The target is an acyl-CoA thioesterase from Bacillota, a type of enzyme that hydrolyses acyl-CoA to a free acid and coenzyme A. Its binding site combines an exposed strand with neighbouring helices and loops, and the binder is a 67-residue minibinder.

Target sequence: MIMTKRWQDSYTEQVQILMPEHINGANRLFGGRLLSWIDVVAAVTARRHSGYDVTTACVDHLQFLGPAHMNDTVLLTGRITWTGRTSMEVRVDTYTETRGVRKHVNRAYLVMVAIDENETPVKVPSLLIETEEDKAEWEAAEKRKEERNRKRAEG

Starting binder sequence: QSLEPYFFDFGDPKNLKKDFERFLKEFKESREDFKEFGMSDDEFEDILSFFKKLYKRQKRFFEKLLR

Co-folded model of the target and the binder:
């Protein structure tokens, strides 16, 4: 049986006001603390697509554009951009919102691998390409994969 | 202005340790670039901690697969 899903079926949002307890005494969300939130959003997105637990195999094109500050509204979004046999690429975007103005503060692409209860990789559903935007995201993901392979071969 | 994109590939068991050691060296050499962008030393070290945890998890994952 062929199983195919749309990226909308697994789309994930995390929205909250940044509070002191979220960041354990740090006064802003930036650097490694933001990466931890990004990894969780990517994992939830990949779990929803695959129906399995997941592990992070790659972090690519990580762009720090700015911090989120205490009392900002913070939005993280996750969507599947590409799938292989057992792997998925998730684009995670992070925004802040202040007085109705949304600011883009991070983008990252994470490669997640679906795993069973024995931590063995398992096949994931294919991704349905419906729009020109979907196709563009898929093609960009393939270019990121090719670049990763090139860097590995060179080093 | 954004920082240069980072790449770490945890998916190659043959080169996992070598790739991680190279990542650590390159990342540590970029400390001043992150500082000039406004990242604190603590925020920089938290990135290192995050990737060290991913490395350890991926190393354990591959050890189970190869048993």

All structures and binding changes here come from computational predictions, not measurements. Each variant makes one substitution in the baseline, the best binder so far, which at first is the starting design.

Binder loop residue Phe10 rests against target Ala57, and their backbones share a hydrogen bond. Is it true that F10H strengthens predicted binding?

No, predicted binding gets weaker. His10 touches target Ala57 and Val113, but the backbone bond is gone, as is the one between binder Tyr6 and target His61. The smaller, more polar ring may seat the loop less well along the target strand.

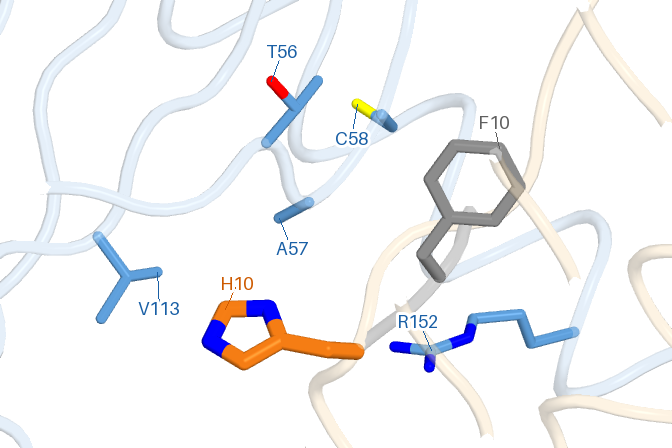
F10H is shown near target Ala57 and Val113, with the old side chain gray, the new one orange and target residues blue. Only one of the repeated predictions is pictured each time, with dashes for its possible hydrogen bonds; a bond that most other predictions lack is treated as absent in the text.

Glu43, in the binder's second helix, forms a salt bridge with target Arg28 and lies against Phe30. With E43Q, would the modelled complex be more or less stable?

It is predicted to be much less stable. Gln43 keeps the Phe30 contact and hydrogen-bonds to the backbone of target Leu29, but the salt bridge disappears, and binder Phe37 and Met39 leave Phe30. Since glutamine is about the size of glutamate, the lost charge is the likely cause.

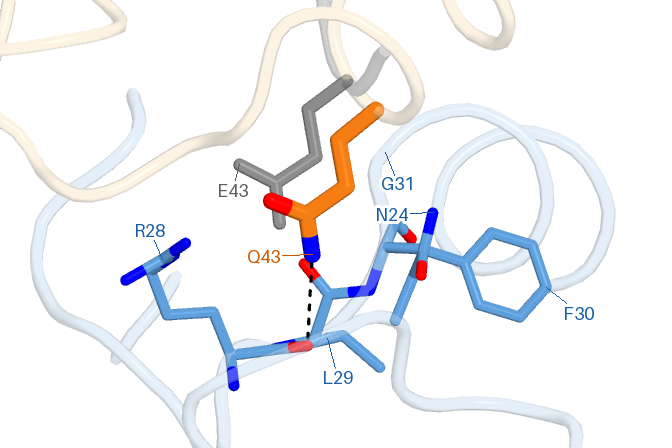
E43Q is shown with target Arg28, Leu29 and Phe30.

Binder loop residue Asp12 sits against target Arg152 in a salt bridge. Is D12W expected to enhance affinity, reduce it or leave it alone?

It reduces predicted affinity. Trp12 contacts target Ala57 instead, and the binder shifts, reaching target Arg85 and Ser87 while its N-terminal stretch loses contacts with His61 and Phe64. Both the missing charge and the added bulk could contribute.

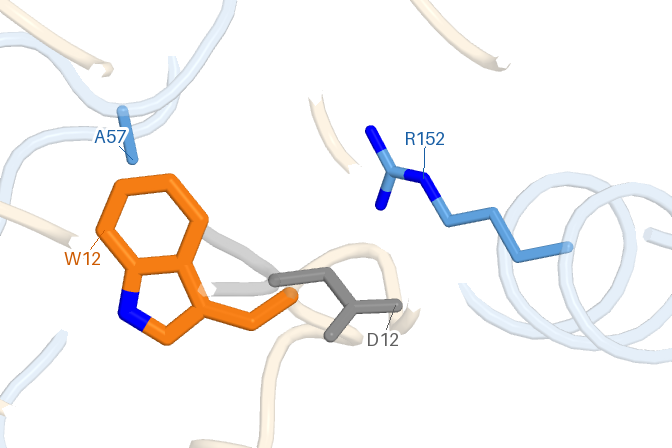
D12W is shown with target Ala57 and Arg152.

Asp46, in the binder's second helix, touches target Gly32 and pairs with the positive charge of Arg33. True or false: D46L improves computed binding?

False; computed binding is far weaker. Leu46 still touches Gly32 but cannot form the salt bridge, and the nearby bridge from binder Glu43 to target Arg28 also goes. This spot appears to need a small polar group that a hydrocarbon cannot replace.

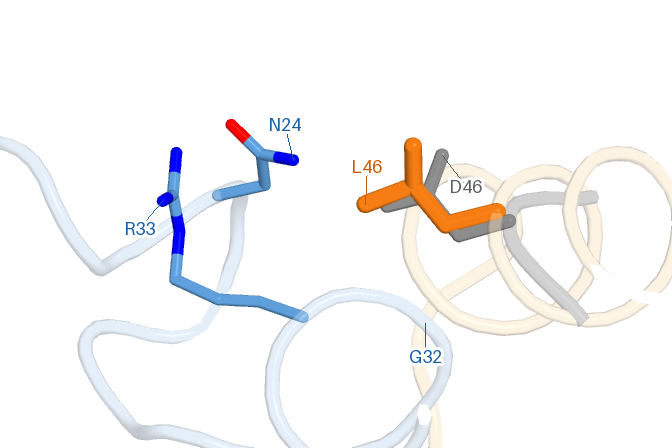
D46L is shown with target Asn24, Gly32 and Arg33.

If D12G removed the binder side chain that pairs with target Arg152, would the complex gain or lose stability?

It loses stability in the prediction. Gly12 makes no lasting target contact, and binder Phe61 separates from target Pro121. Because a very large residue and the smallest one both fare worse here, losing aspartate's interaction with Arg152 is the simplest shared explanation.

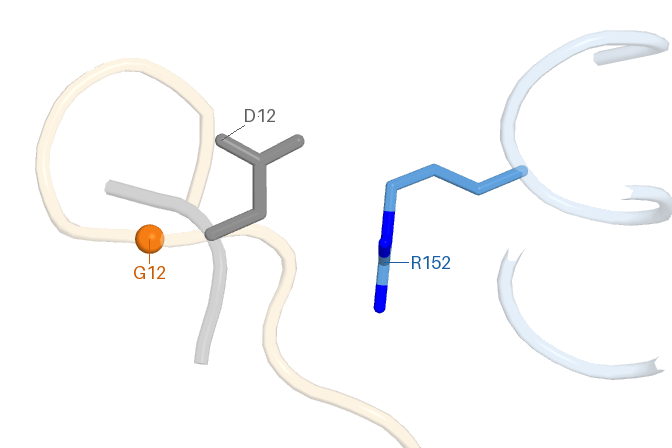
D12G is shown beside target Arg152.

Phe50, in the binder's second helix, nestles against target Leu35, Ser36 and Asp39. Does F50Y count as affinity-enhancing, affinity-reducing or neutral?

It is predicted to be affinity-reducing. Tyr50 stays against Leu35 and Asp39 and adds a hydrogen bond to Asp39, but loses Ser36. Taking a hydroxyl out of water carries a cost, which the new bond may not repay.

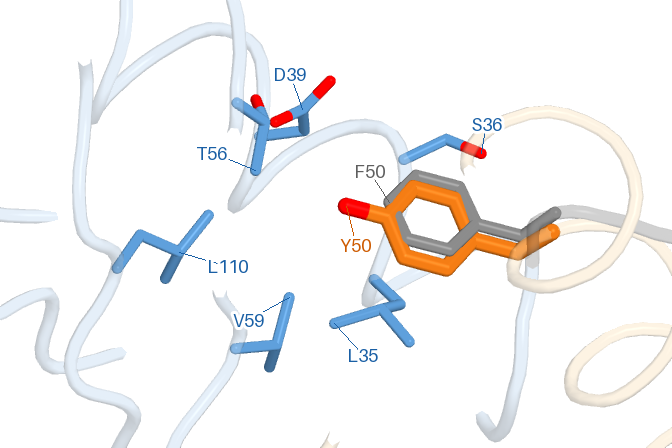
F50Y is shown with target Leu35, Ser36 and Asp39.

Binder loop residue Asp9 also makes a salt bridge with target Arg152. Is it true that D9R tightens modelled binding?

No, modelled binding weakens. Arg9 lies against target Cys58 and Arg148, and binder Gln58 gains a hydrogen bond to the backbone of target Thr56, but the salt bridge is lost. A positive charge probably suits this arginine-rich patch poorly.

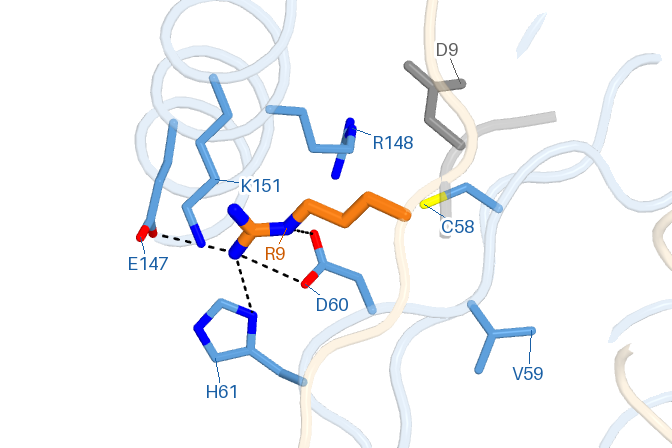
D9R is shown with target Cys58, Asp60, Arg148 and Lys151.

Near the end of the binder's second helix, Lys64 leans on target Glu119 and forms a salt bridge with it. Would K64R make the complex more or less stable?

Predicted stability is about the same. Arg64 keeps both the packing and the salt bridge, suggesting that either long, positive side chain serves. The baseline retains lysine.

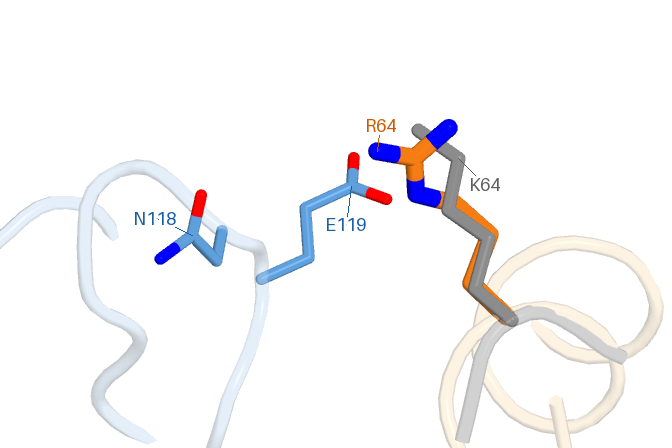
K64R is shown with target Asn118 and Glu119.

F10Y adds a hydroxyl to binder Phe10, which holds target Ala57 through packing and a backbone hydrogen bond. How should its effect on affinity be classed?

It lowers computed affinity. Tyr10 only grazes target Ala57, Cys58 and Arg152, and the backbone bond from binder Tyr6 to target His61 is lost again. Histidine and tyrosine both bring polarity to the ring, so this position seems to prefer a nonpolar one.

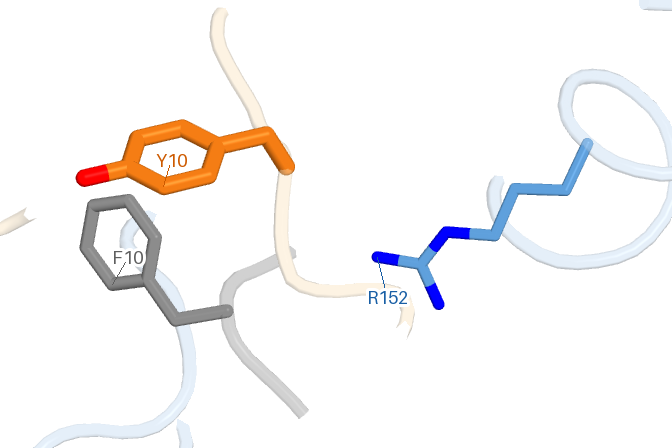
F10Y is shown near target Arg152, with the old binder laid onto the new pose.

Gly38, in the loop between the binder's helices, hydrogen-bonds through its backbone to target Arg28. True or false: G38Y strengthens predicted binding?

False; predicted binding falls sharply. Tyr38 merely brushes target Arg28 and Phe64, the hydrogen bond is gone, and binder Phe37 and Met39 lose target Phe30. Glycine allows backbone angles that other residues resist, and this turn may depend on them.

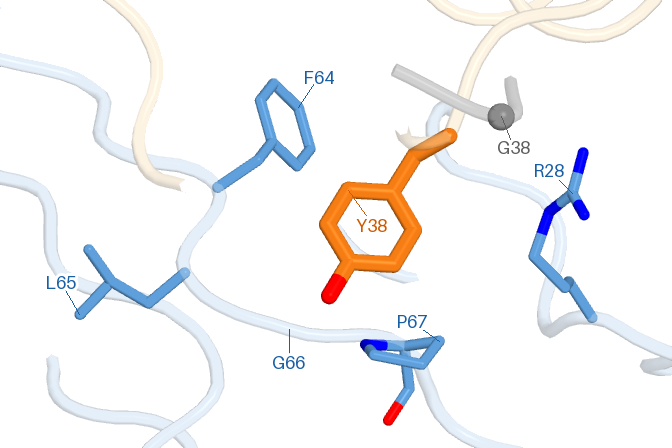
G38Y is shown with target Arg28, Phe64 and Leu65.

Next along that loop, binder Met39 fits against target Phe30, Gly31 and Phe64. What would M39Q do to the stability of the complex?

The modelled complex becomes far less stable. Gln39 has only a glancing contact with target Arg28, and binder Glu43 loses its salt bridge to that residue while gaining contact with target Asn24. A polar amide is probably a poor replacement for methionine between aromatic rings.

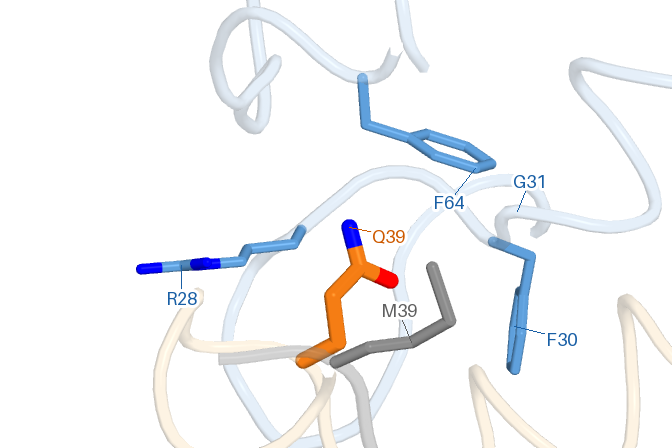
M39Q is shown with target Arg28, Phe30, Gly31 and Phe64.

Phe34, in the binder's first helix, meets target Phe64. Is F34V enhancing, reducing or neutral for affinity?

It reduces expected affinity. Val34 has no consistent target contact, presumably because it is too short to reach. Binder Tyr6 picks up contacts with target Leu62 and Phe64, but these apparently do not compensate.

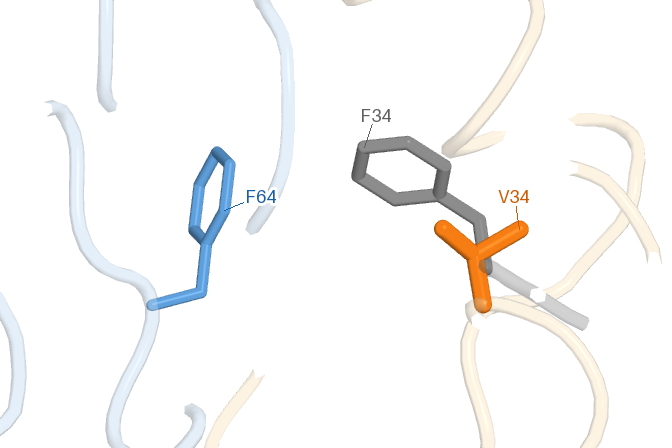
F34V is shown beside target Phe64.

Binder Leu65, late in the second helix, touches target Pro121. Is it true that L65A improves computed binding?

No, computed binding is essentially unchanged, and the baseline keeps leucine. Ala65 makes no steady contact with the target, and binder Ile47 loses touch with target Leu35. The leucine's contact at the rim of the site seems to contribute little.

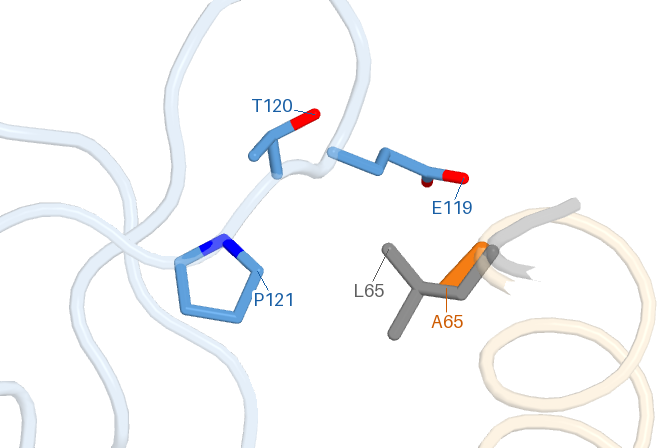
L65A is shown with target Glu119, Thr120 and Pro121.

Phe7, in the binder's N-terminal loop, lies across target Cys58, Asp60, Arg148 and Lys151. With F7P, would the complex be more or less stable?

It is predicted to be more stable, and this variant becomes the baseline. Pro7 touches only Asp60. Binder Glu4 gains target His61 and Gln63, and binder Pro5 trades His61 for Phe64, although binder Tyr6 loses its backbone bond and Phe10 its packing against target Ala57. Proline may hold the loop in a favorable shape; the contacts alone do not explain the gain.

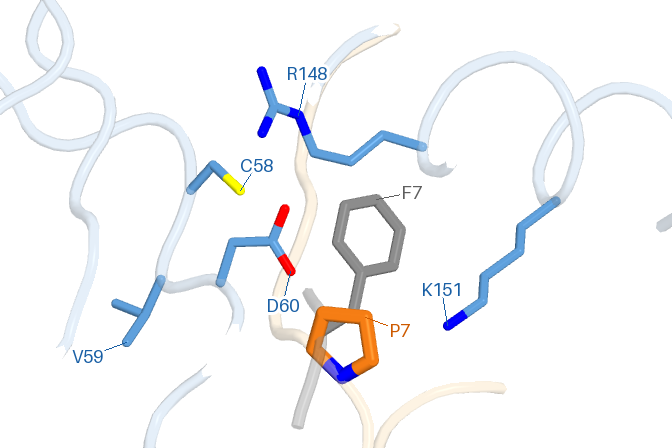
F7P is shown with target Cys58, Asp60, Arg148 and Lys151.

In this baseline, binder loop residue Gly11 scarcely reaches target Arg152. True or false: G11S strengthens predicted binding?

True, predicted binding improves, and G11S joins F7P in the baseline. Ser11 forms a hydrogen bond to Arg152 with no contacts lost elsewhere. Its small polar side chain probably helps by giving the arginine another partner without crowding the loop.

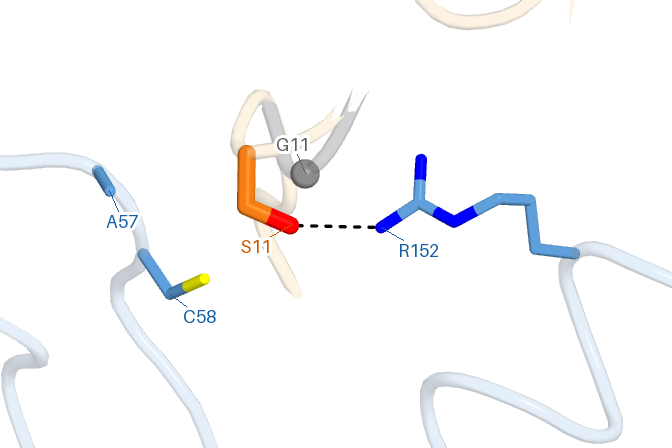
G11S is shown with target Ala57, Cys58 and Arg152.

Gln1, at the binder's N-terminus, only skims target Phe64 and Leu65. Does Q1N raise affinity, lower it or do neither?

It is neutral for predicted affinity and is not carried forward. Asn1 skims the same residues, so shortening an amide side chain that is hardly engaged seems to matter little.

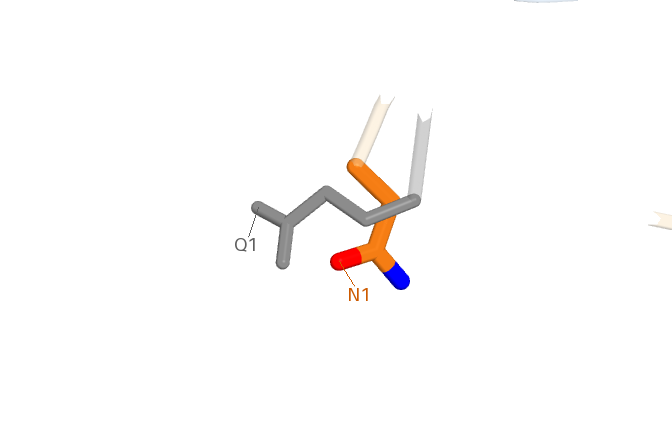
Q1N is shown with no target residue close enough to be drawn.

Binder Asp46 now hydrogen-bonds to the backbone of target Gly31 and Gly32. Would D46Y stabilise or destabilise the complex?

It greatly destabilises the modelled complex. Tyr46 rests against target Gly32 and Arg33 and hydrogen-bonds to Ser36, but the bonds to the glycines vanish. Farther away, binder Phe8 loses its packing with target Cys58 and Val59. Together with D46L, this suggests that a compact carboxylate suits the start of this target helix, where backbone NH groups are typically exposed.

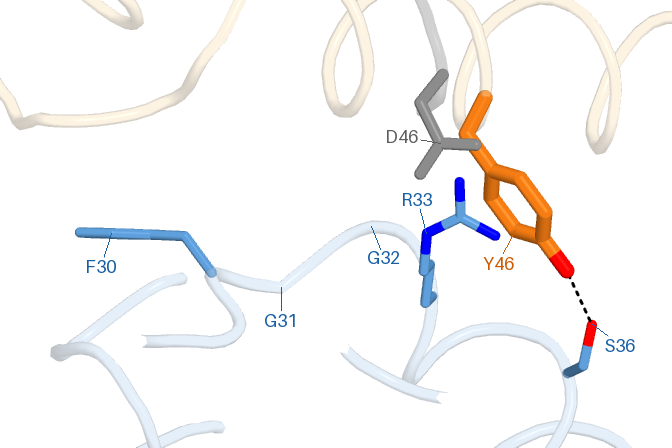
D46Y is shown with target Gly31, Gly32, Arg33 and Ser36.

Binder loop residue Pro5 sits against target Leu62 and Phe64. Is P5M affinity-enhancing, affinity-reducing or affinity-neutral?

It is computed to be affinity-neutral, so proline stays. Met5 keeps the Leu62 contact and adds a backbone hydrogen bond to it, but leaves Phe64, while binder Phe8 loses packing with target Cys58 and Val59. The gains and losses may roughly cancel.

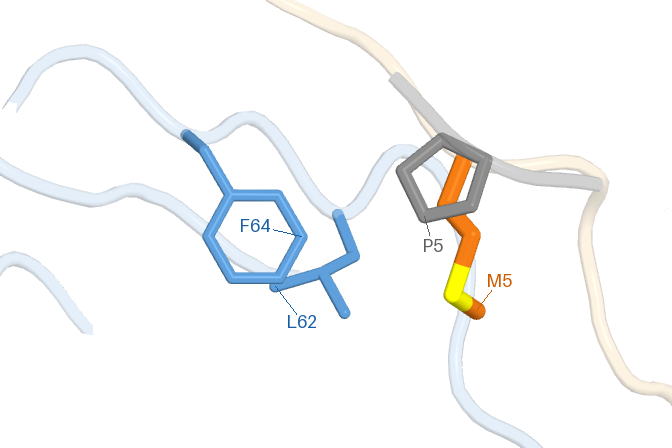
P5M is shown with target Leu62 and Phe64.

The best design overall carries F7P and G11S. Its predicted binding is far better than that of the starting design, and its interface is modelled with confidence.

Final binder sequence: QSLEPYPFDFSDPKNLKKDFERFLKEFKESREDFKEFGMSDDEFEDILSFFKKLYKRQKRFFEKLLR

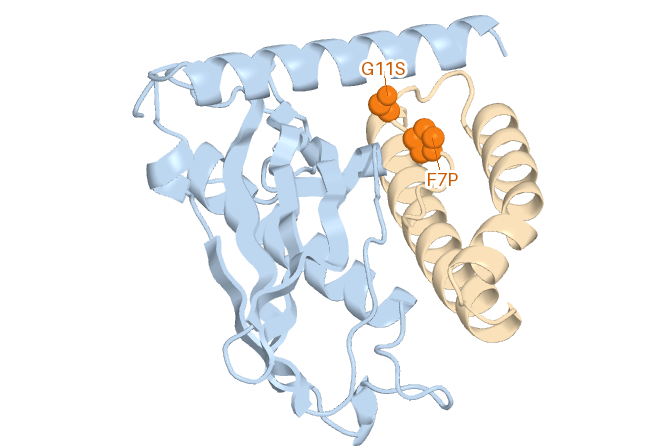
The whole final complex is shown with the target pale blue, the binder pale orange and the side chains that differ from the start as orange spheres.

Against this target, the predictions favor a binder loop that follows the exposed strand, with binder Phe8 and Phe10 making backbone hydrogen bonds to target Val59 and Ala57. Within that loop they prefer proline at position 7, a nonpolar ring at 10, and small acidic or polar partners for target Arg152: Asp9, Ser11 and Asp12.

Around target Arg28 to Arg33, they favor acidic side chains at binder positions 43 and 46, with glycine at 38 in the turn and hydrophobic Met39 facing target Phe64. Substitutions at these positions bring the largest predicted losses. Binder Phe50, against target Leu35, does better without a hydroxyl, and position 34 prefers phenylalanine to valine. Binder positions 1, 5, 64 and 65 tolerate the substitutions tried. The predictions argue against removing or reversing the acidic charges that face the target's arginines, putting bulk in the glycine turn, and making the hydrophobic contacts more polar, even when that adds a hydrogen bond.